The target is a pentapeptide repeat-containing protein from an unclassified Gemella, possibly a single domain of it.

Target sequence: MSQTELNEMIEKHRLWLNNEVGGVRLNLSGAYLSDADLRYANLSDANLSDANLRYANLRNADLNYANLRYVKAIAFIEYMAKDYDEKH

Starting nanobody, numbered sequentially along the chain: QVQLVESGGGLVQAGDSLRLSCAASGRTDSIILVAWFRQAPGKEREFVAAIWWSDGDTYYADSVRGRFTISKDNAKNTVNLRMNSLKSEDTAIYYCAALTNERNERTGRNELQVYWGQGTQVTVSS

Predicted structure:
Amino acid sequence: MSQTELNEMIEKHRLWLNNEVGGVRLNLSGAYLSDADLRYANLSDANLSDANLRYANLRNADLNYANLRYVKAIAFIEYMAKDYDEKH
Amino acid sequence: QVQLVESGGGLVQAGDSLRLSCAASGRTDSIILVAWFRQAPGKEREFVAAIWWSDGDTYYADSVRGRFTISKDNAKNTVNLRMNSLKSEDTAIYYCAALTNERNERTGRNELQVYWGQGTQVTVSS
Repeated sequence: MSQTELNEMIEKHRLWLNNEVGGVRLNLSGAYLSDADLRYANLSDANLSDANLRYANLRNADLNYANLRYVKAIAFIEYMAKDYDEKH
Repeated sequence: QVQLVESGGGLVQAGDSLRLSCAASGRTDSIILVAWFRQAPGKEREFVAAIWWSDGDTYYADSVRGRFTISKDNAKNTVNLRMNSLKSEDTAIYYCAALTNERNERTGRNELQVYWGQGTQVTVSS
């Protein structure tokens, strides 16, 4: 899936969150999102189950109530390591 | 707004075992993942182990796999690191960290945040 396609899906998700015409809840279950740019994305209530998020840029993303079942922790471990370096 | 307090560090001999604890308080319902990192003087920090807050799934650095065990005590909001077969190379300050997704009051959005404990020293003499 291209970044352009991902951005379009995220925009439809934004419409869905706001009850606007054309809204579609984001479903990226099992998606290959390695290296995806997800900065500032509103992923609240999205289905990301079993997604590959390694090397994705999640800076300032909102994951509230997102389905993260079976997502491997490596992407989040890398996020935390970067945070260590910025604060120490 | 999560507070973390590490305990259990100390001076031990090579081959010994040690158990570190990380007690979490505050908005612990926002925690996604807890991890241990370590840093020895003059070296870069190193990931050690992590545990998924929701289901307890675990991850380990290759350097500690088979020797260290991370676990979560659900009743006490505490994460433990059992360290067996300690080596001098394990000497470091060990830091507990929590990754949360919680509201940023300035932006009004939920954002990923990382909270760090102050660290606990582990020294392994040969």

All structures and binding effects described here, however plausible, are computed predictions rather than measurements.

## Arg109Gly

The starting nanobody serves as the baseline. Its Arg109, in CDR3, hydrogen-bonds to the backbone of target Tyr40 and Asn60 and rests against Tyr40. In the predictions, the Arg109Gly mutant looks like a worse binder. Glycine keeps no lasting hold on the target, presumably because it has no side chain to span the gap.

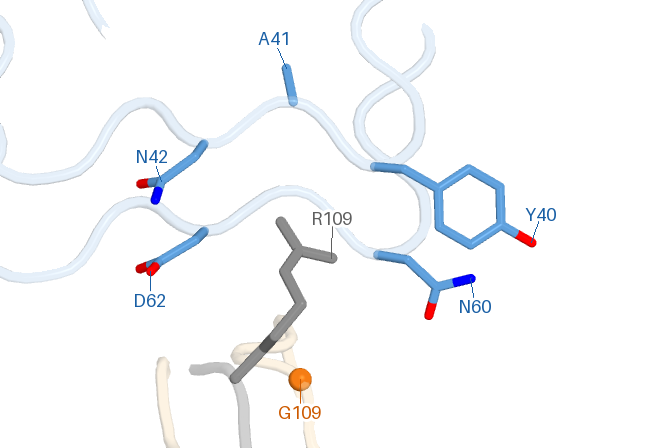
Arg109Gly near target Tyr40, Asn60 and Asp62, with the old side chain gray, the new one orange and target residues blue. Each close-up shows one of several predicted models, with close polar atoms joined by dashes; the description keeps to bonds found in a majority of the models.

## Arg109Thr

Threonine now replaces the same backbone-binding arginine. Predicted target engagement is reduced relative to the baseline. Thr109 finds no stable partner, and binder Gln39 loses target Tyr84. A hydroxyl can donate a hydrogen bond, but this one probably lies too close to the main chain to reach.

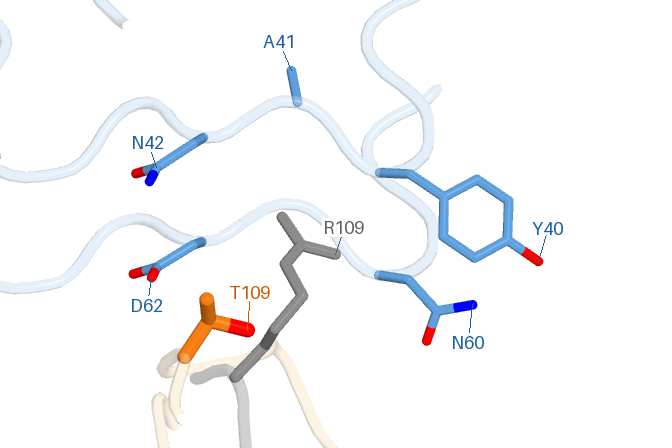
Arg109Thr near target Tyr40, Asn60 and Asp62.

## Tyr59Ile and Asn101Lys

Binder Tyr59, in CDR2, lies against target Ala73 and Ile77, while Asn101, in CDR3, hydrogen-bonds to the backbone of target Leu63. Together, Tyr59Ile and Asn101Lys lower the computed affinity. Isoleucine keeps the tyrosine's partners, but lysine only grazes target Leu63, Ala66 and Leu68. The lost hydrogen bond may be responsible, although the changes are not tested separately.

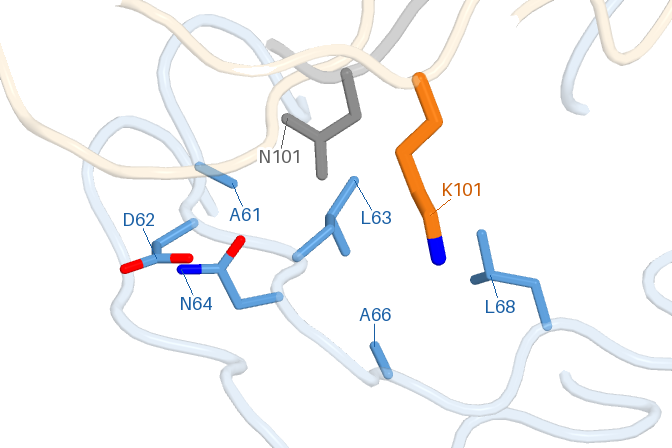
Asn101Lys beside target Leu63, Ala66 and Leu68.

## Leu33Ile

Leu33, in the binder's CDR1, touches target Ala73 and Phe76. With Leu33Ile in place, the nanobody is expected to bind about as well as before, and the baseline stands. Isoleucine keeps Ala73 and trades Phe76 for Met80, apparently an even exchange of hydrophobic contacts.

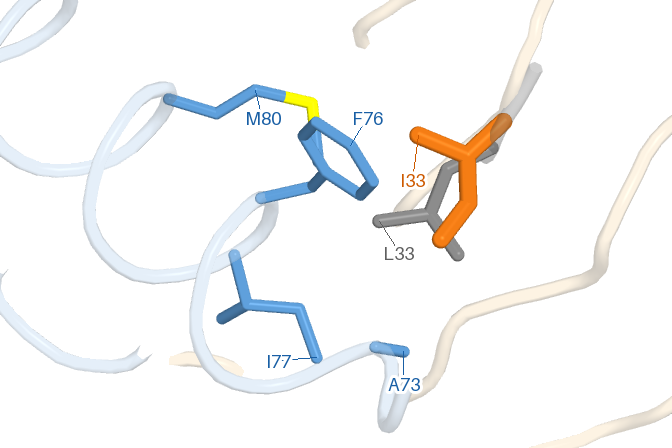
Leu33Ile among target Ala73, Phe76, Ile77 and Met80.

## Tyr59Thr and Asn101Ser

Smaller polar residues replace binder Tyr59, which meets target Ala73 and Ile77, and Asn101, which bonds to the target's Leu63 backbone. This mutant looks like a better binder in the predictions and becomes the baseline. The nanobody settles into a different position, with Thr59 against target Ile74 and Ser101 just brushing Leu68 and Arg69. Binder Ile32, Leu33 and Trp52 gain target Phe76, Met80 and Lys72, respectively. Removing the bulky ring may permit this seating, though the pair alone cannot establish that.

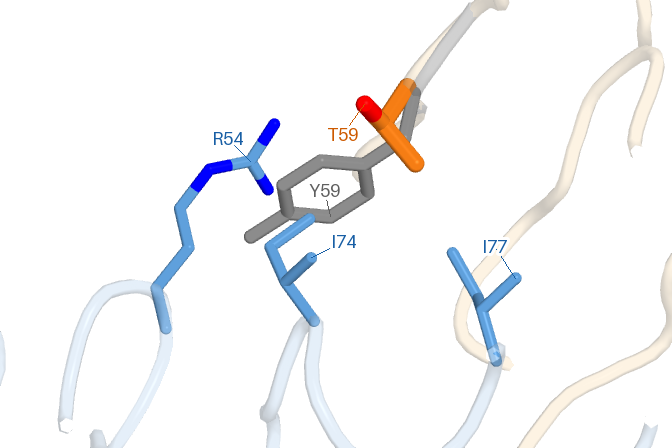
Tyr59Thr near target Arg54, Ile74 and Ile77, with the old binder superimposed on the new pose.

## Arg109Asn

In the new arrangement, binder Arg109 forms a salt bridge with target Asp45 and leans on Tyr65. Arg109Asn reduces modelled engagement relative to the baseline. Asparagine holds neither partner, probably because it is both uncharged and too short.

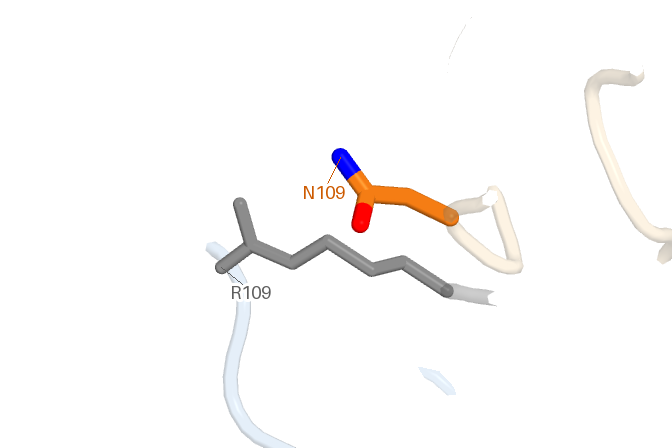
Arg109Asn, with the old binder superimposed on the new pose and no target residue close enough to draw.

## Ser101Asn

Binder Ser101 has only glancing contact with target Leu68 and Arg69. Restoring asparagine raises the predicted affinity, and Ser101Asn enters the baseline. The amide hydrogen-bonds to the backbone of both residues and nestles against Leu68, evidently reaching what serine cannot. The baseline now differs from the start only by Tyr59Thr, so that change suffices for a predicted gain.

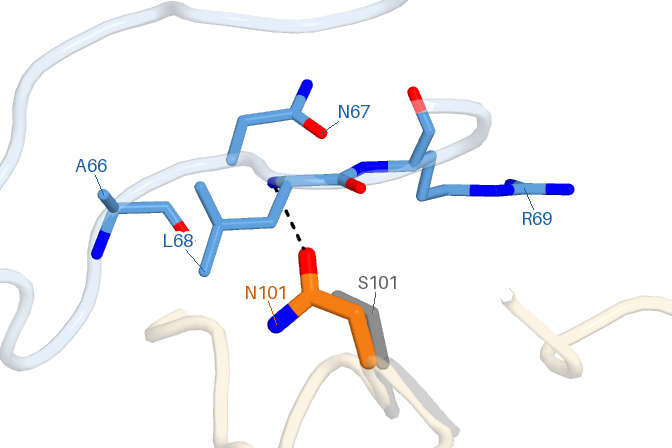
Ser101Asn beside target Ala66, Asn67, Leu68 and Arg69.

## Asp55Glu

Asp55, in the binder's CDR2, lies against target Lys72 in a salt bridge. With Asp55Glu in place, binding is expected to be far weaker. Glu55 has no persistent partner, the nanobody moves, and binder Trp52 loses target Arg54 and Ile74. Since the charge is conserved, the extra methylene probably spoils a closely spaced fit.

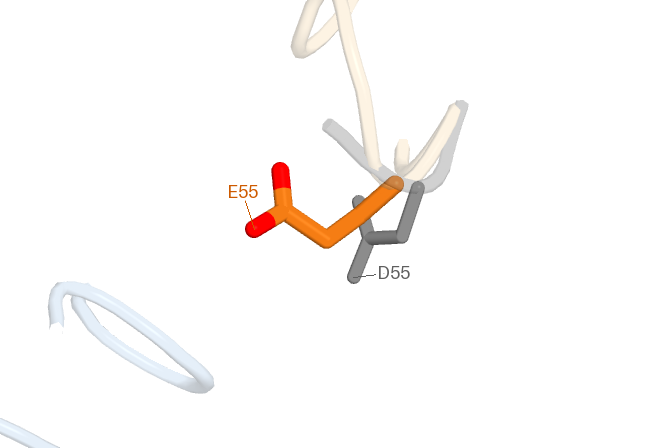
Asp55Glu, with the old binder superimposed on the new pose and no target residue close enough to draw.

## Arg109Phe

An aromatic ring replaces binder Arg109, the partner of target Asp45 and Tyr65. The Arg109Phe mutant looks like a much worse binder in the model. Phenylalanine cannot form the salt bridge and does not settle against Tyr65, which binder Asn110 also loses. Bulk alone seems no substitute for a long, charged side chain.

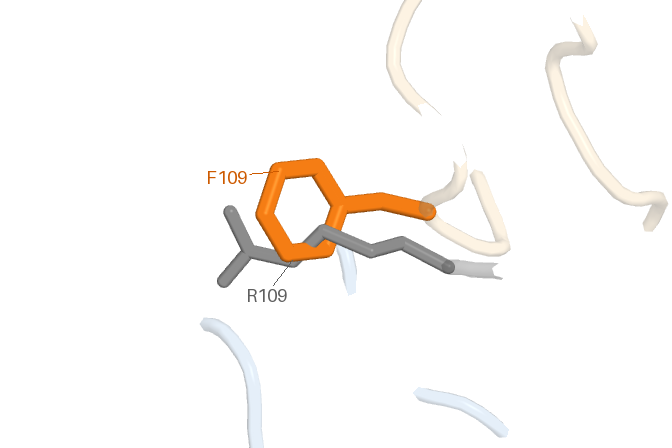
Arg109Phe, with the old binder superimposed on the new pose and no target residue close enough to draw.

## Ala35Trp and Asn101Phe

Binder Ala35 touches target Met80, and Asn101 bonds to the backbone of target Leu68 and Arg69. With Ala35Trp and Asn101Phe, predicted engagement falls far below the baseline. Tryptophan contacts target Ile77, Met80 and Ala81, displacing binder Phe37 from Ala81, while phenylalanine lies along target Asn67 to Arg69 without hydrogen bonds. Crowding at the helix, lost polar bonds at the loop, or both could account for the decline.

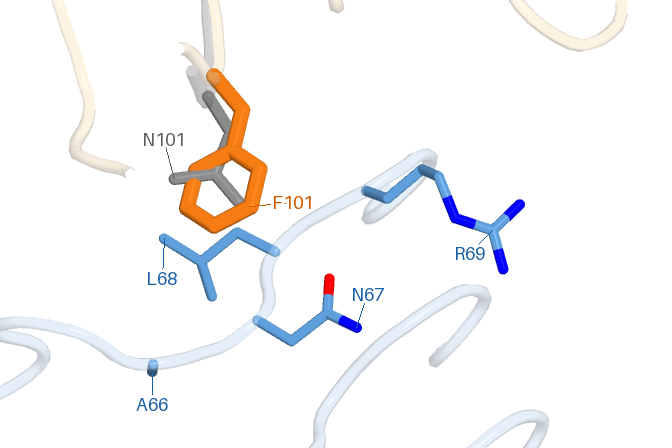
Asn101Phe beside target Ala66, Asn67, Leu68 and Arg69.

## Arg109Glu

This change reverses the charge of binder Arg109, which pairs with target Asp45 and rests on Tyr65. Arg109Glu sharply lowers the computed affinity. Glutamate still reaches Tyr65, but the salt bridge is gone, and its carboxylate probably repels Asp45. Contact with the tyrosine is apparently not enough.

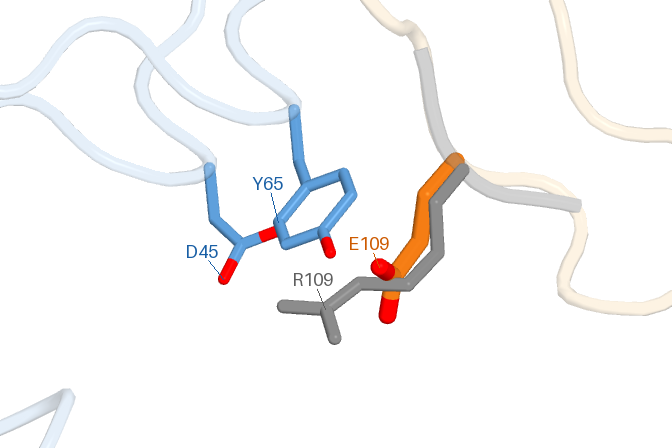
Arg109Glu with target Asp45 and Tyr65.

## Asp29Glu

Asp29, in the binder's CDR1, makes a backbone hydrogen bond with target Arg69. With Asp29Glu in place, the nanobody is expected to bind much as before, and the change is not kept. Glu29 only skims Arg69, which suggests that the original bond contributes little.

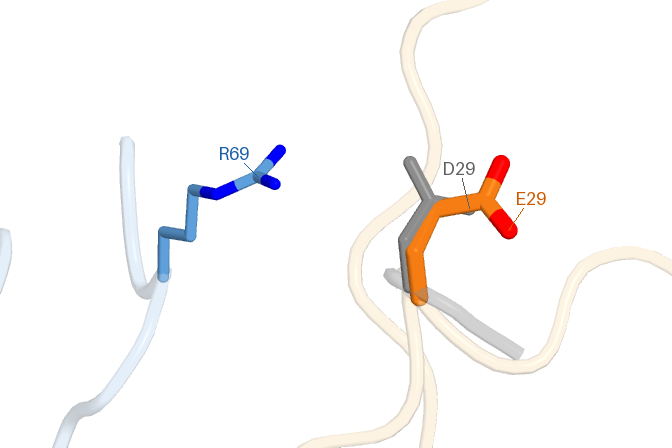
Asp29Glu with target Arg69.

## Arg109Thr and Val114Leu

Binder Arg109 engages target Asp45 and Tyr65. Val114, also in CDR3, sits against target Tyr79, Met80 and Asp83 and makes a backbone hydrogen bond with Lys87. The Arg109Thr, Val114Leu mutant looks like a far worse binder in the predictions. Threonine retains only Tyr65, and leucine only Met80 and Asp83. Losing the salt bridge probably contributes, as in other position 109 mutants, so the leucine's share is uncertain.

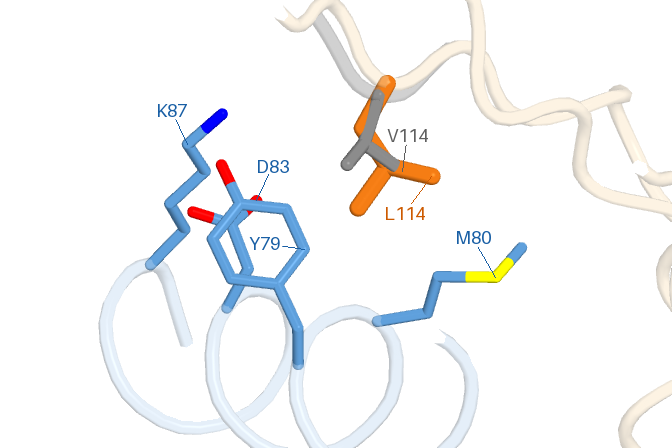
Val114Leu among target Tyr79, Met80, Asp83 and Lys87.

## Ile32Ser and Ser54Leu

Binder Ile32, in CDR1, contacts target Leu68 and Phe76, while Ser54, in CDR2, contacts target Tyr70. Ile32Ser with Ser54Leu reduces modelled engagement. Leu54 keeps Tyr70, but Ser32 makes only faint contact with target Val71 and Phe76, and binder Leu33 also loses Phe76. Thinner hydrophobic cover is a plausible cause, though neither change is isolated.

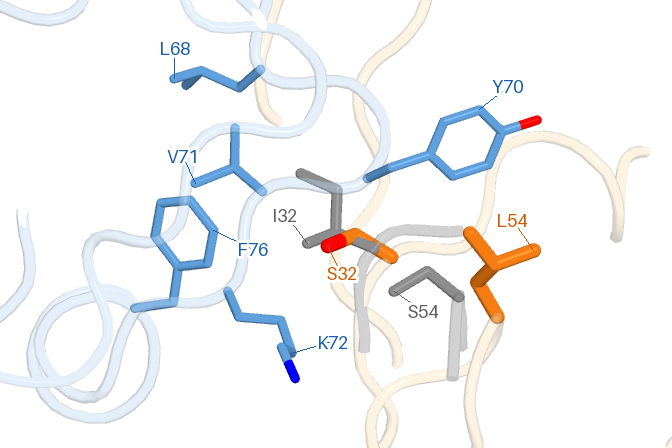
Ile32Ser and Ser54Leu near target Leu68, Tyr70, Val71, Lys72 and Phe76.

## Ala35Ser

Binder Ala35, in CDR1, sits against Met80 of the target helix. Ala35Ser leaves the predicted affinity about level and is not carried forward. Serine keeps Met80, although binder Leu33 loses target Phe76. The site seems able to accommodate an added hydroxyl without profiting from it.

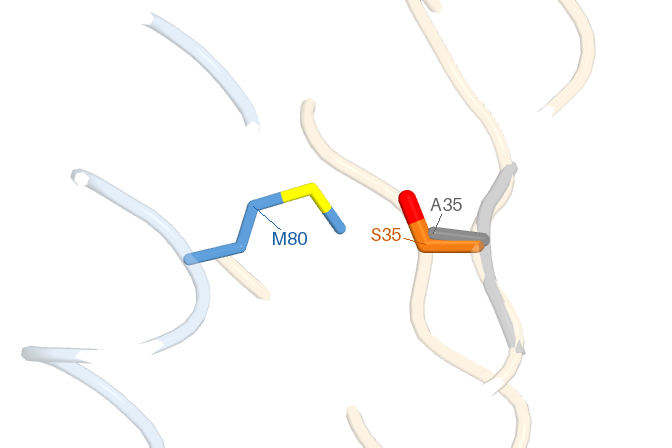
Ala35Ser with target Met80.

## Asn110Leu

Asn110, in the binder's CDR3, runs along target Tyr65, Ala66 and Asn67. With Asn110Leu in place, the nanobody is expected to bind better, and this mutant becomes the baseline. Leucine touches only Asn67, while neighboring binder Glu111 gains target Tyr65. The contacts do not clearly explain the gain; leucine may simply be cheaper to bury than an amide that forms no hydrogen bond with the target.

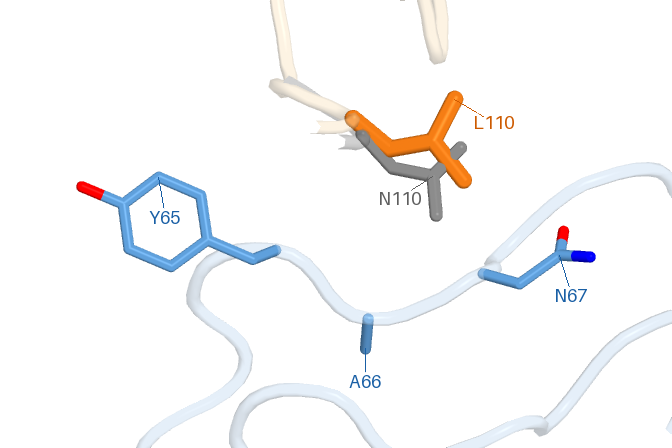
Asn110Leu beside target Tyr65, Ala66 and Asn67.

## Ser54Val and Thr58Met

In the binder's CDR2, Ser54 touches target Tyr70 and Thr58 makes a backbone hydrogen bond with target Arg54. The Ser54Val, Thr58Met mutant looks like neither a better nor a worse binder in the model, so the baseline stays. Both interactions survive, while binder Asp57 gains contact with target Lys72 and Trp52 loses target Arg54. A main-chain bond at position 58 plausibly depends little on the side chain.

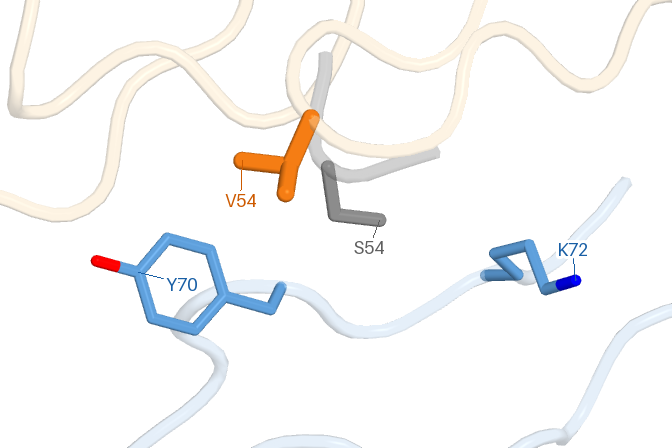
Ser54Val near target Tyr70 and Lys72.

## Trp52Met

Binder Trp52, in CDR2, spreads across target Arg54, Lys72, Ala73 and Ile74. Trp52Met greatly reduces predicted engagement. Methionine keeps only Ala73; binder Ile32 also loses target Leu68 and Phe76, and binder Ser54 loses Tyr70. The broad, rigid indole probably supports the surrounding loops in a way that a flexible chain cannot.

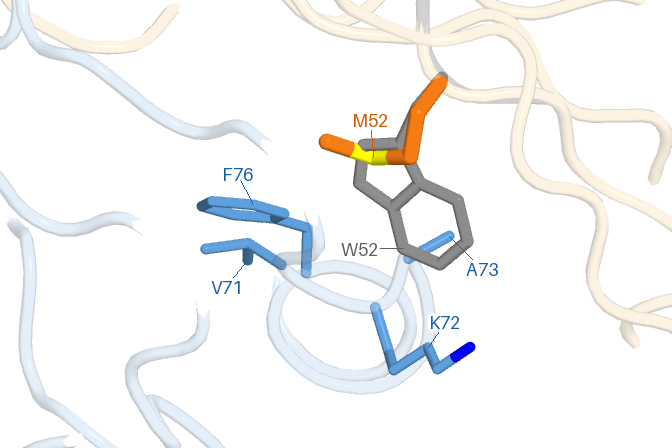
Trp52Met near target Val71, Lys72, Ala73 and Phe76, with the old binder superimposed on the new pose.

## Asn101Asp

In the current baseline, binder Asn101 rests against target Leu68 and hydrogen-bonds to its backbone. Asn101Asp lowers the computed affinity. Aspartate shows the same contacts, so these do not explain the result. A carboxylate may be costlier to bury than an amide, and it cannot normally donate a hydrogen bond to a backbone carbonyl.

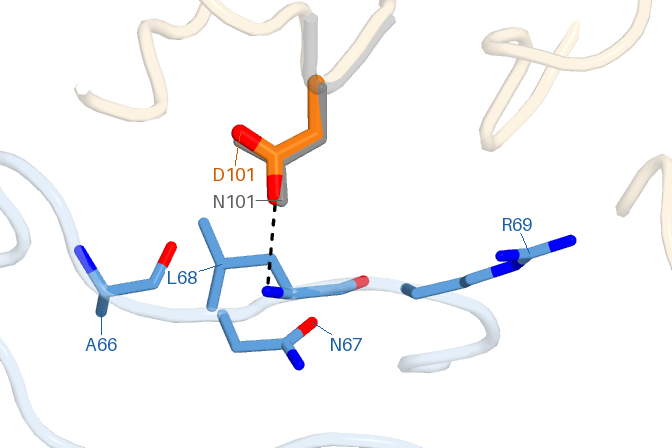
Asn101Asp beside target Ala66, Asn67, Leu68 and Arg69.

## What the predictions favor

The best design carries Tyr59Thr and Asn110Leu, with position 101 returned to asparagine. It is predicted to bind far better than the starting nanobody, through a confidently modelled interface.

Its sequence is: QVQLVESGGGLVQAGDSLRLSCAASGRTDSIILVAWFRQAPGKEREFVAAIWWSDGDTTYADSVRGRFTISKDNAKNTVNLRMNSLKSEDTAIYYCAALTNERNERTGRLELQVYWGQGTQVTVSS

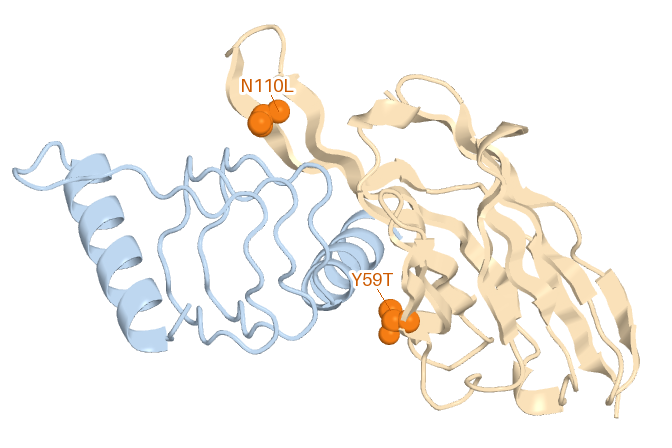
The whole complex, with the target pale blue, the binder pale orange and side chains that differ from the start shown as orange spheres.

The predictions favor a largely hydrophobic surface against the target's C-terminal helix. Binder Ile32, Leu33, Ala35, Phe37, Phe47, Ala50, Leu99, Leu112 and Val114 cover the stretch from target Phe76 to Ala81. Farther along, binder Gln39, Arg45, Tyr95 and Trp116 surround target Tyr84, with Arg45 pairing with Asp85 and Trp116 bonding to Asp83. Many of these positions are never varied, so their importance is inferred from contacts alone.

The target's loops call for more exact chemistry. The models prefer arginine at binder position 109 for target Asp45, the short aspartate at 55 for Lys72, a neutral amide at 101 for the Leu68 backbone, and tryptophan at 52 across Arg54 and Lys72 to Ile74. Threonine is favored over tyrosine at 59, and leucine over asparagine at 110. Modest substitutions at binder positions 29, 33 and 35, and at 54 and 58 together, make little predicted difference.

The changes to avoid, on these predictions, are replacing Arg109, lengthening Asp55, giving up the ring of Trp52, and putting serine or aspartate at 101. Tryptophan at 35, serine at 32, leucine at 114, and lysine or phenylalanine at 101 also warrant caution, although each appears only alongside another change.